Biochemist: The target is 8-oxo-dGTP diphosphatase from Legionella, and the binder is a 78-residue minibinder.

Target sequence: MRVVVALIFNAAGEVLIARRPLEKSHGGLWEFPGGKVEAGESDEAACVREIREEVGLQVLETEFLGSVNHQYGSFSVNLQVFRVTRFKGVAQRLENQPELLWVSPSKLDAFTFPEANHAVMRLCPELLAADILK

Starting binder: MKTKEEELKEVMEAFGNYVETMAKTLLSTLEEVKEAKKNGDKEEAEELKQELILEVKNFQKVVSSLIEKMVRMVKALN

This is the structural model for those sequences.
């Protein structure tokens, strides 16, 4: 399954994270905005679309950081990771997210993320700079 | 398994990519300031200028942290 993951940074260098709905699998864990790439859609187009749909931001620029393959038993996910540093609008909870936060990279270790997100974070200079990876 | 040299190379490459991308972002914000001034929108121009200042300060912070990390990694080589 091919998905996009968006690491969205505001001017102060904080990254946008969302809490998974409690009723879903892995409820209560944190995640970065993103979703499935649709048929006939480029990874960048999927990234822009998912950010608009989930948090209502108009993306002006993206940078592809790389891909992460993660195996969940018999099921695998290919994560296409983008950095987003230019956008318009105010982030909103448009898809029933319990919480949506801007967080300094240095404080991300206070939040629990799915295992695949550690490899996602290693692709990102701002998160490498925060030295929160083991 | 990655060697210490391979890990350092990856951080050095991430640093170079970050500088290149952020230089483009800073220039884009500067162009927005210039456009707002051209259109006579003084409030927007001031808001964008303050955004640019924050972007430059964050750029300095990330660059300094990555440099410090690279120094530590060089010292850790055998």
């Amino acid at each position: 399954m091919r998905v996009v993951v968006a690491l969205i940074f505001n001017a102060a260098g904080e990254v946008l994270i969302a809490r998974r709905p409690l009723e879903k699998s892995h409820g209560g864990l944190w995640e970065f905005p993103g979703g499935k790439v649709e048929a006939g859609e480029s990874d960048e187009a999927a990234c822009v679309r998912e950010i608009r749909e989930e948090v209502g931001l108009q993306v002006l620029e993206t940078e592809f950081l790389g891909s992460v393959n993660h195996q969940y038993g018999s099921f695998s996910v290919n994560l296409q990771v983008f950095r987003v540093t230019r956008f318009k609008g105010v982030a909103q909870r448009l898809e029933n997210q319990p919480e949506l936060l801007w967080v300094s990279p240095s404080k991300l270790d206070a939040f629990t993320f799915p295992e695949a997100n550690h490899a996602v974070m290693r692709l990102c200079p701002e998160l490498l700079a925060a030295d929160i990876l083991k | 398994m990655k060697t210490k040299e391979e890990e350092l190379k990856e951080v050095m490459e991430a640093f170079g990519n970050y500088v290149e991308t952020m230089a483009k972002t800073l220039l884009s914000t500067l162009e927005e300031v210039k456009e707002a001034k051209k259109n006579g929108d003084k409030e927007e121009a001031e808001e964008l200028k303050q955004e640019l200042i924050l972007e430059v300060k964050n750029f300095q912070k990330v660059v300094s942290s990555l440099i410090e990390k690279m120094v530590r990694m060089v010292k850790a080589l055998n």

What is the site like?

Structural biologist: Two binder helices lie across the target's C-terminal helix, from P125 onward, strand residues E63 and R83, and loops carrying A11, A12, T85 and R86. All the structures are computed models, and the binding outcomes are predictions drawn from them, not measurements.

Biochemist: True or false: the N58E candidate and the starting binder bind about equally?

Structural biologist: False; it is predicted to bind far worse. The binder's N58, on helix 2, rests against the target's A12, and with glutamate no reliable complex emerges. A charge may be hard to accommodate against that small nonpolar residue.

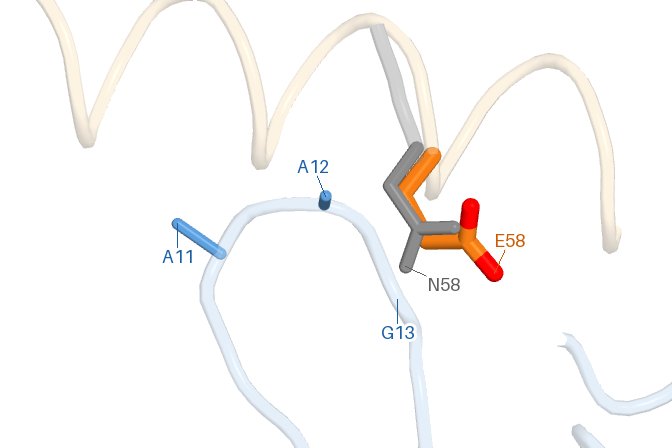
N58E beside target A11, A12 and G13, with the old side chain gray, the new one orange and target residues blue. The close-ups each come from a single predicted structure, whose polar contacts are dashed; only those that persist from model to model count as bonds in the text.

Biochemist: Where does Y18I, on helix 1, stand relative to the starting binder?

Structural biologist: Far ahead in the predictions, so it becomes the current lead. Tyrosine lies on the target's P125 and E126, whereas isoleucine meets P125 and A129, and the binder shifts. Its T21 leaves target E63 for P125, while its V11 and M22 reach target I132 and E126. I infer that the gain comes from this broader seating on the target helix.

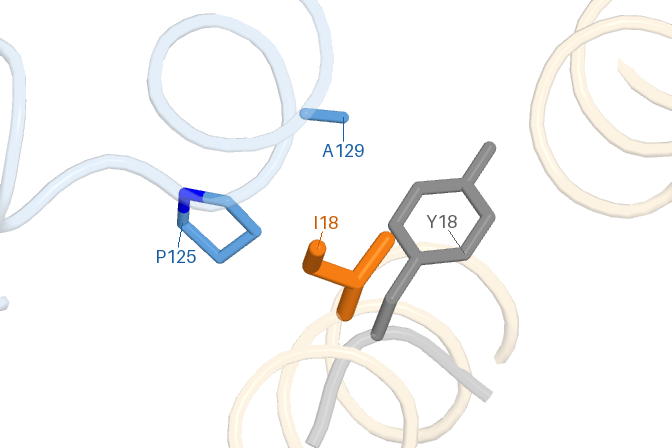
Y18I with target P125 and A129, the two binders superimposed.

Biochemist: What would you expect from K69L?

Structural biologist: Far weaker predicted binding. The binder's K69, on helix 2, lies along target I132 and L133 and hydrogen-bonds to the I132 backbone. Leucine has no group to make that bond, which may be why the model finds no dependable placement.

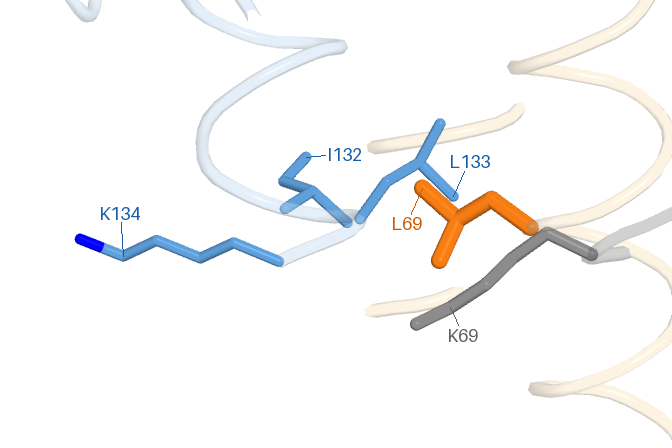
K69L near target I132, L133 and K134.

Biochemist: Do E55R and S65G together weaken or strengthen binding?

Structural biologist: They strengthen it in the model, and both pass into the current lead. On helix 2, arginine keeps glutamate's contact with target A11 and adds a hydrogen bond to the T85 backbone, despite the positive R86 nearby. Glycine gives up most of serine's contact with target L133. The new bond is a plausible cause, but the mutations' contributions cannot be separated.

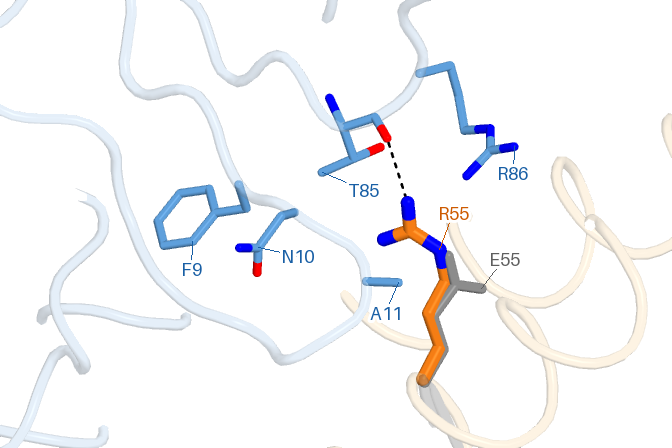
E55R with target F9, N10, A11, T85 and R86.

Biochemist: Does E44G with R55T improve binding, or is it a liability?

Structural biologist: It is predicted to be a large liability. Glycine removes the salt bridge from the binder's E44, on helix 2, to target K88. The short threonine hardly reaches target A11 and loses the bond to T85. Either loss could matter.

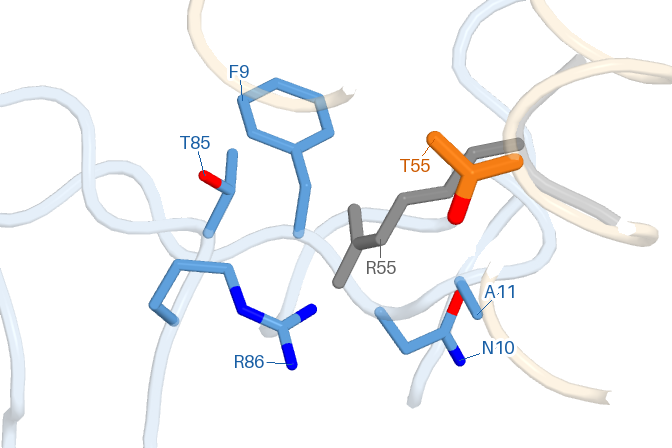
R55T with target F9, N10, A11, T85 and R86.

Biochemist: Suppose I claim that T21S with M22Q binds about as well as the current lead.

Structural biologist: The predictions say it binds worse. On helix 1, serine keeps threonine's contact with target P125 but not R83. Glutamine hydrogen-bonds to target E126, where methionine simply packs. The binder's I18 also slips off target A129, so the new bond may be poor compensation for lost packing.

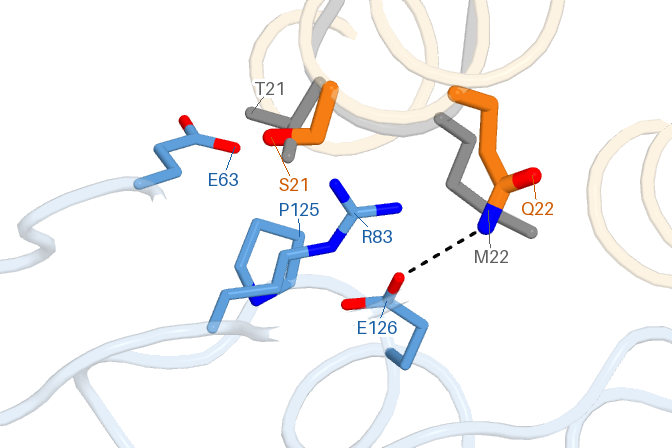
T21S and M22Q with target E63, R83, P125 and E126.

Biochemist: Where does L54M place?

Structural biologist: Level with the current lead in predicted binding, so leucine stays. This helix 2 residue covers target A11, and methionine extends to A12 as well. Either hydrophobic side chain seems adequate for that loop.

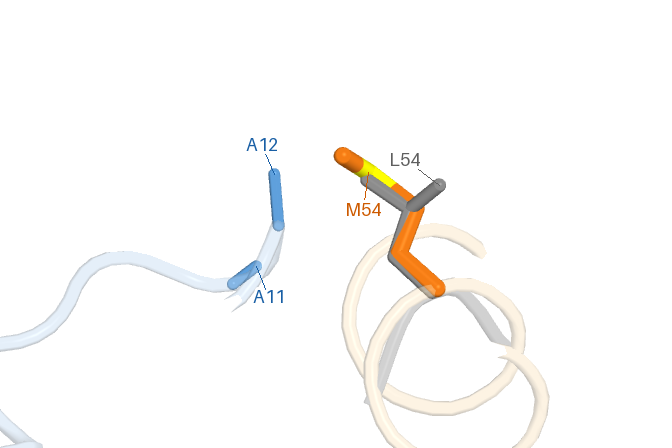
L54M beside target A11 and A12.

Biochemist: What should I expect from E32V with L66Y?

Structural biologist: Much weaker binding, according to the model. On helix 1, valine still touches target R86 but cannot keep glutamate's salt bridge. On helix 2, leucine's contacts with target I132 and L133 become tyrosine's with A129 and L133, and the binder's I18 loses A129. The missing charge, the bulky ring or both could be responsible.

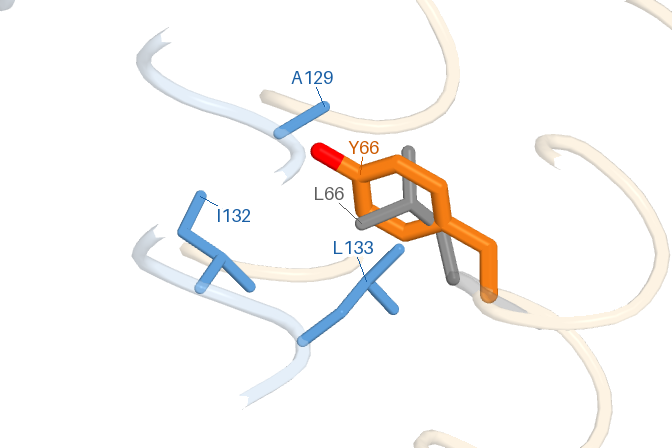
L66Y with target A129, I132 and L133.

Biochemist: Does R55K with K69W weaken or strengthen binding?

Structural biologist: The pair is predicted to weaken it. Lysine at 55 preserves arginine's contacts with target A11 and the T85 backbone. Tryptophan lies on target I132 and L133 without K69's backbone bond, and the binder's T25 loses its bond to target T85. I suspect position 69, though this candidate does not isolate it.

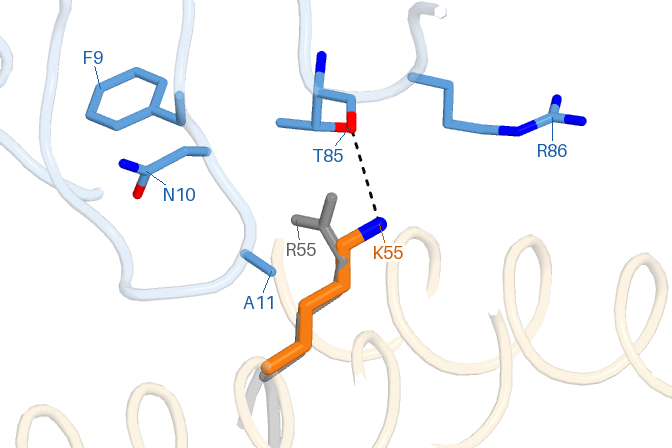
R55K with target F9, N10, A11, T85 and R86.

Biochemist: Is N17L with I18Y an improvement or a liability?

Structural biologist: A predicted improvement, and this candidate becomes the current lead. On helix 1, asparagine only grazes target P125, while leucine packs against it, a good chemical match for proline's nonpolar ring. The restored tyrosine keeps isoleucine's contacts with target P125 and A129 and adds E126. The binder's A14 also reaches target L128. Tyrosine evidently fits in this setting, though neither mutation can take sole credit.

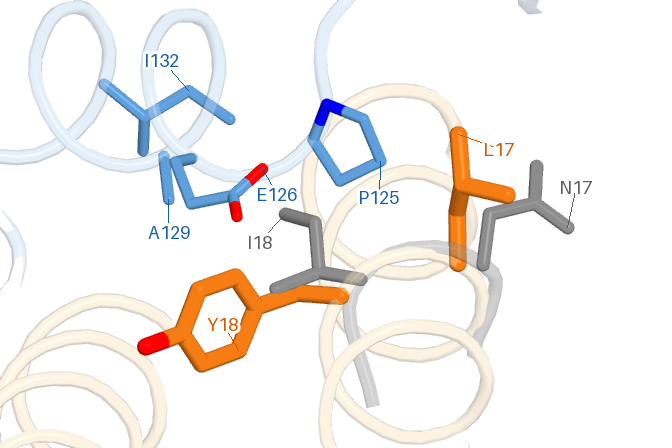
N17L and I18Y with target P125, E126, A129 and I132.

Biochemist: True or false: N58W with G65I binds about as well as the current lead?

Structural biologist: False; predicted binding is far worse. Asparagine just brushes target A12 and G13, whereas tryptophan presses on G13 and P105. Isoleucine fills the space between glycine and target L133, but the binder's L66 loses target I132. The added bulk may disturb how helix 2 sits.

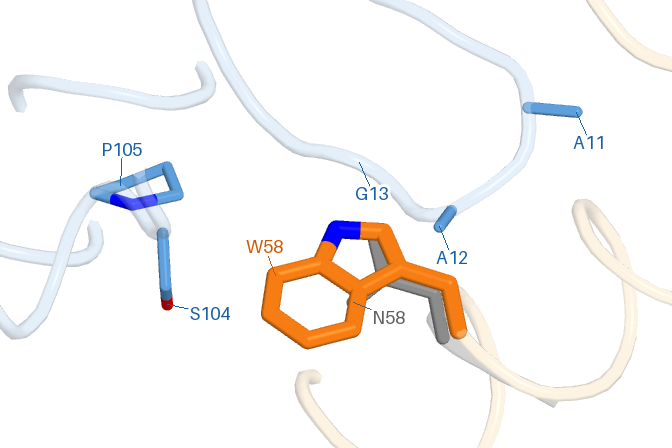
N58W with target A11, A12, G13, S104 and P105.

Biochemist: Where does K69Q stand against the current lead?

Structural biologist: Behind it in the predictions. Glutamine scarcely reaches target I132 and L133, and lysine's backbone bond is gone, as is the bond from the binder's S28 to target R86. Polarity alone seems insufficient; lysine's length and charge probably both count.

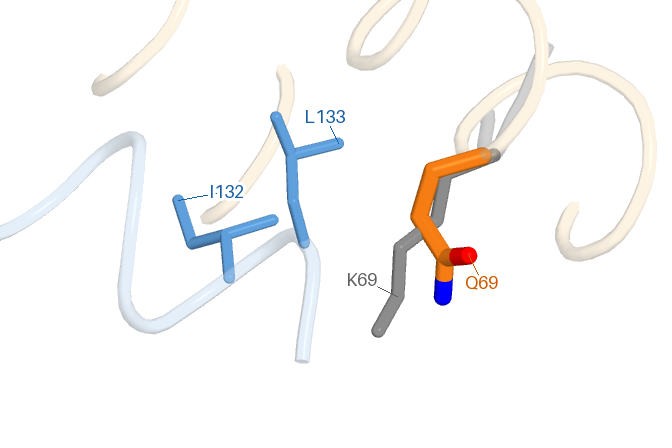
K69Q beside target I132 and L133.

Biochemist: What would you expect from V11I with G65R?

Structural biologist: Roughly unchanged predicted binding, so neither is kept. On helix 1, isoleucine touches target I132 just as valine does. Arginine, unlike glycine, lies against target L133 and bonds to its backbone, but the binder's L66 loses target I132. Those changes may cancel.

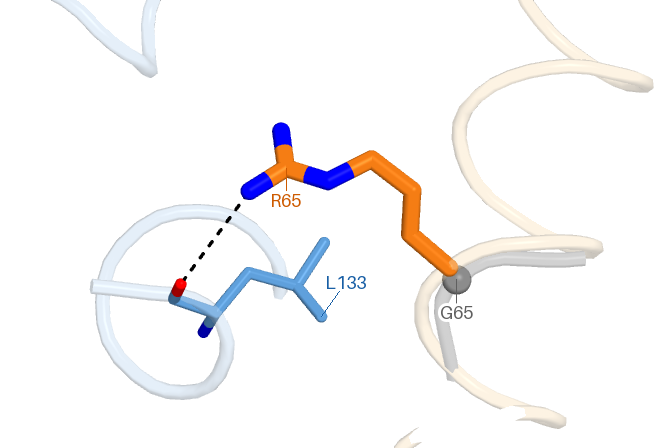
G65R beside target L133.

Biochemist: Does A14L with T25Q weaken or strengthen binding?

Structural biologist: It weakens it in the model. On helix 1, leucine extends alanine's contact with target L128 to A129 and I132, while glutamine keeps threonine's bond to target R83 and contact with T85. The binder's L66 again loses target I132, perhaps crowded out by the new leucine. That loss also occurs in the previous, neutral candidate, so it is an incomplete explanation.

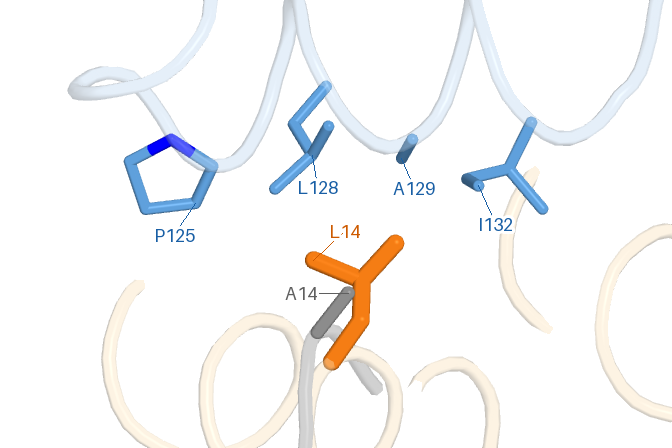
A14L with target P125, L128, A129 and I132.

Biochemist: Does K24H with E44K help, or is it a liability?

Structural biologist: It is a predicted liability. On helix 1, histidine bonds to target E61, where lysine has no lasting partner. Reversing the charge at 44 breaks the salt bridge to target K88, and the binder's S28 loses its bond to target R86. Those losses plausibly outweigh the new bond.

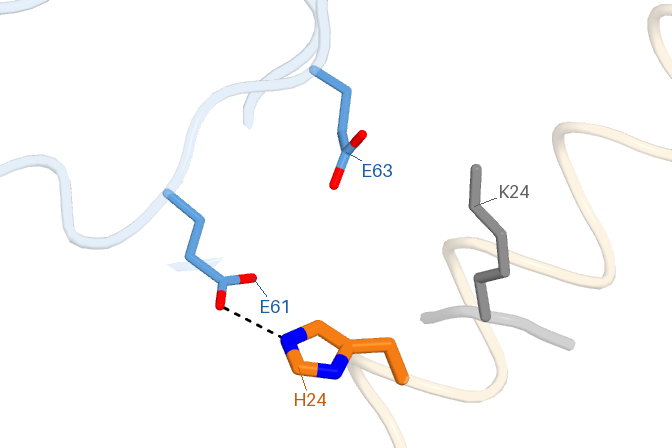
K24H near target E61 and E63.

Biochemist: My claim is that R55K with K69L binds about as well as the current lead.

Structural biologist: It is predicted to bind far worse. The new side chains still touch target A11 and I132, respectively, but the bonds to the T85 and I132 backbones both vanish. The binder shifts: its V11, A14 and L17 lose their contacts on the target helix, and its T21 returns to target E63. K69L alone does badly in an earlier lead, making it the likelier cause.

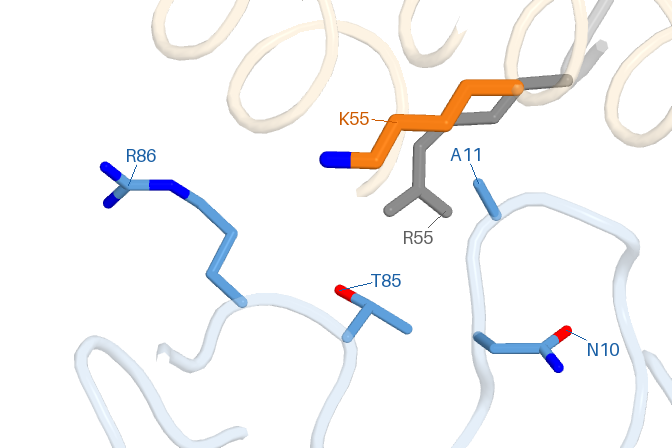
R55K with target N10, A11, T85 and R86.

Biochemist: And where does K69I stand?

Structural biologist: Far behind the current lead in predicted binding. Isoleucine packs against target I132 and L133 but cannot supply lysine's hydrogen bond. The binder shifts, its A14 leaving target L128 and its Y18 leaving A129. I infer that lysine helps hold the whole binder in register.

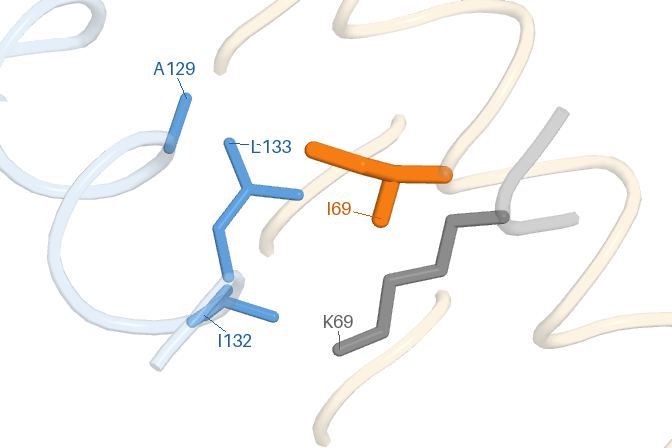
K69I with target A129, I132 and L133.

Biochemist: Which design is best overall?

Structural biologist: The lead formed by N17L with I18Y. It differs from the start by N17L, E55R and S65G, has a confidently modeled interface and is predicted to bind far better.

Final binder: MKTKEEELKEVMEAFGLYVETMAKTLLSTLEEVKEAKKNGDKEEAEELKQELILRVKNFQKVVSGLIEKMVRMVKALN

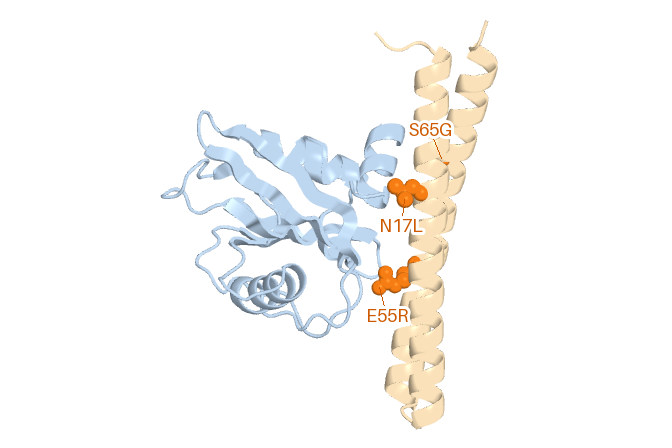
The final complex, with the target pale blue, the binder pale orange and side chains that differ from the start as orange spheres.

Biochemist: So what does this target want from a binder?

Structural biologist: The predictions favor broad, largely nonpolar packing on its C-terminal helix. The binder's L17, Y18, T21 and M22 cover target P125, E126 and A129, with isoleucine also workable at 18. A small A14 meets target L128, while V11 and L66 meet the I132 end.

They also favor well-placed polar anchors. The clearest is the binder's K69, bonded to the target's I132 backbone; every candidate replacing it is predicted to bind worse. With less certainty, since they change only in pairs, the models favor a long R55 reaching the target's T85 backbone and acidic E32 and E44 facing target R86 and K88. The binder's T25 and S28 add bonds to target R83 and R86, and leucine or methionine at 54 covers target A11.

The predictions argue against hydrophobic substitutes for K69, glutamate at 58 and, more tentatively, extra bulk at 14, 58 or 66. Added contacts often bring no predicted gain when existing ones are lost along the way.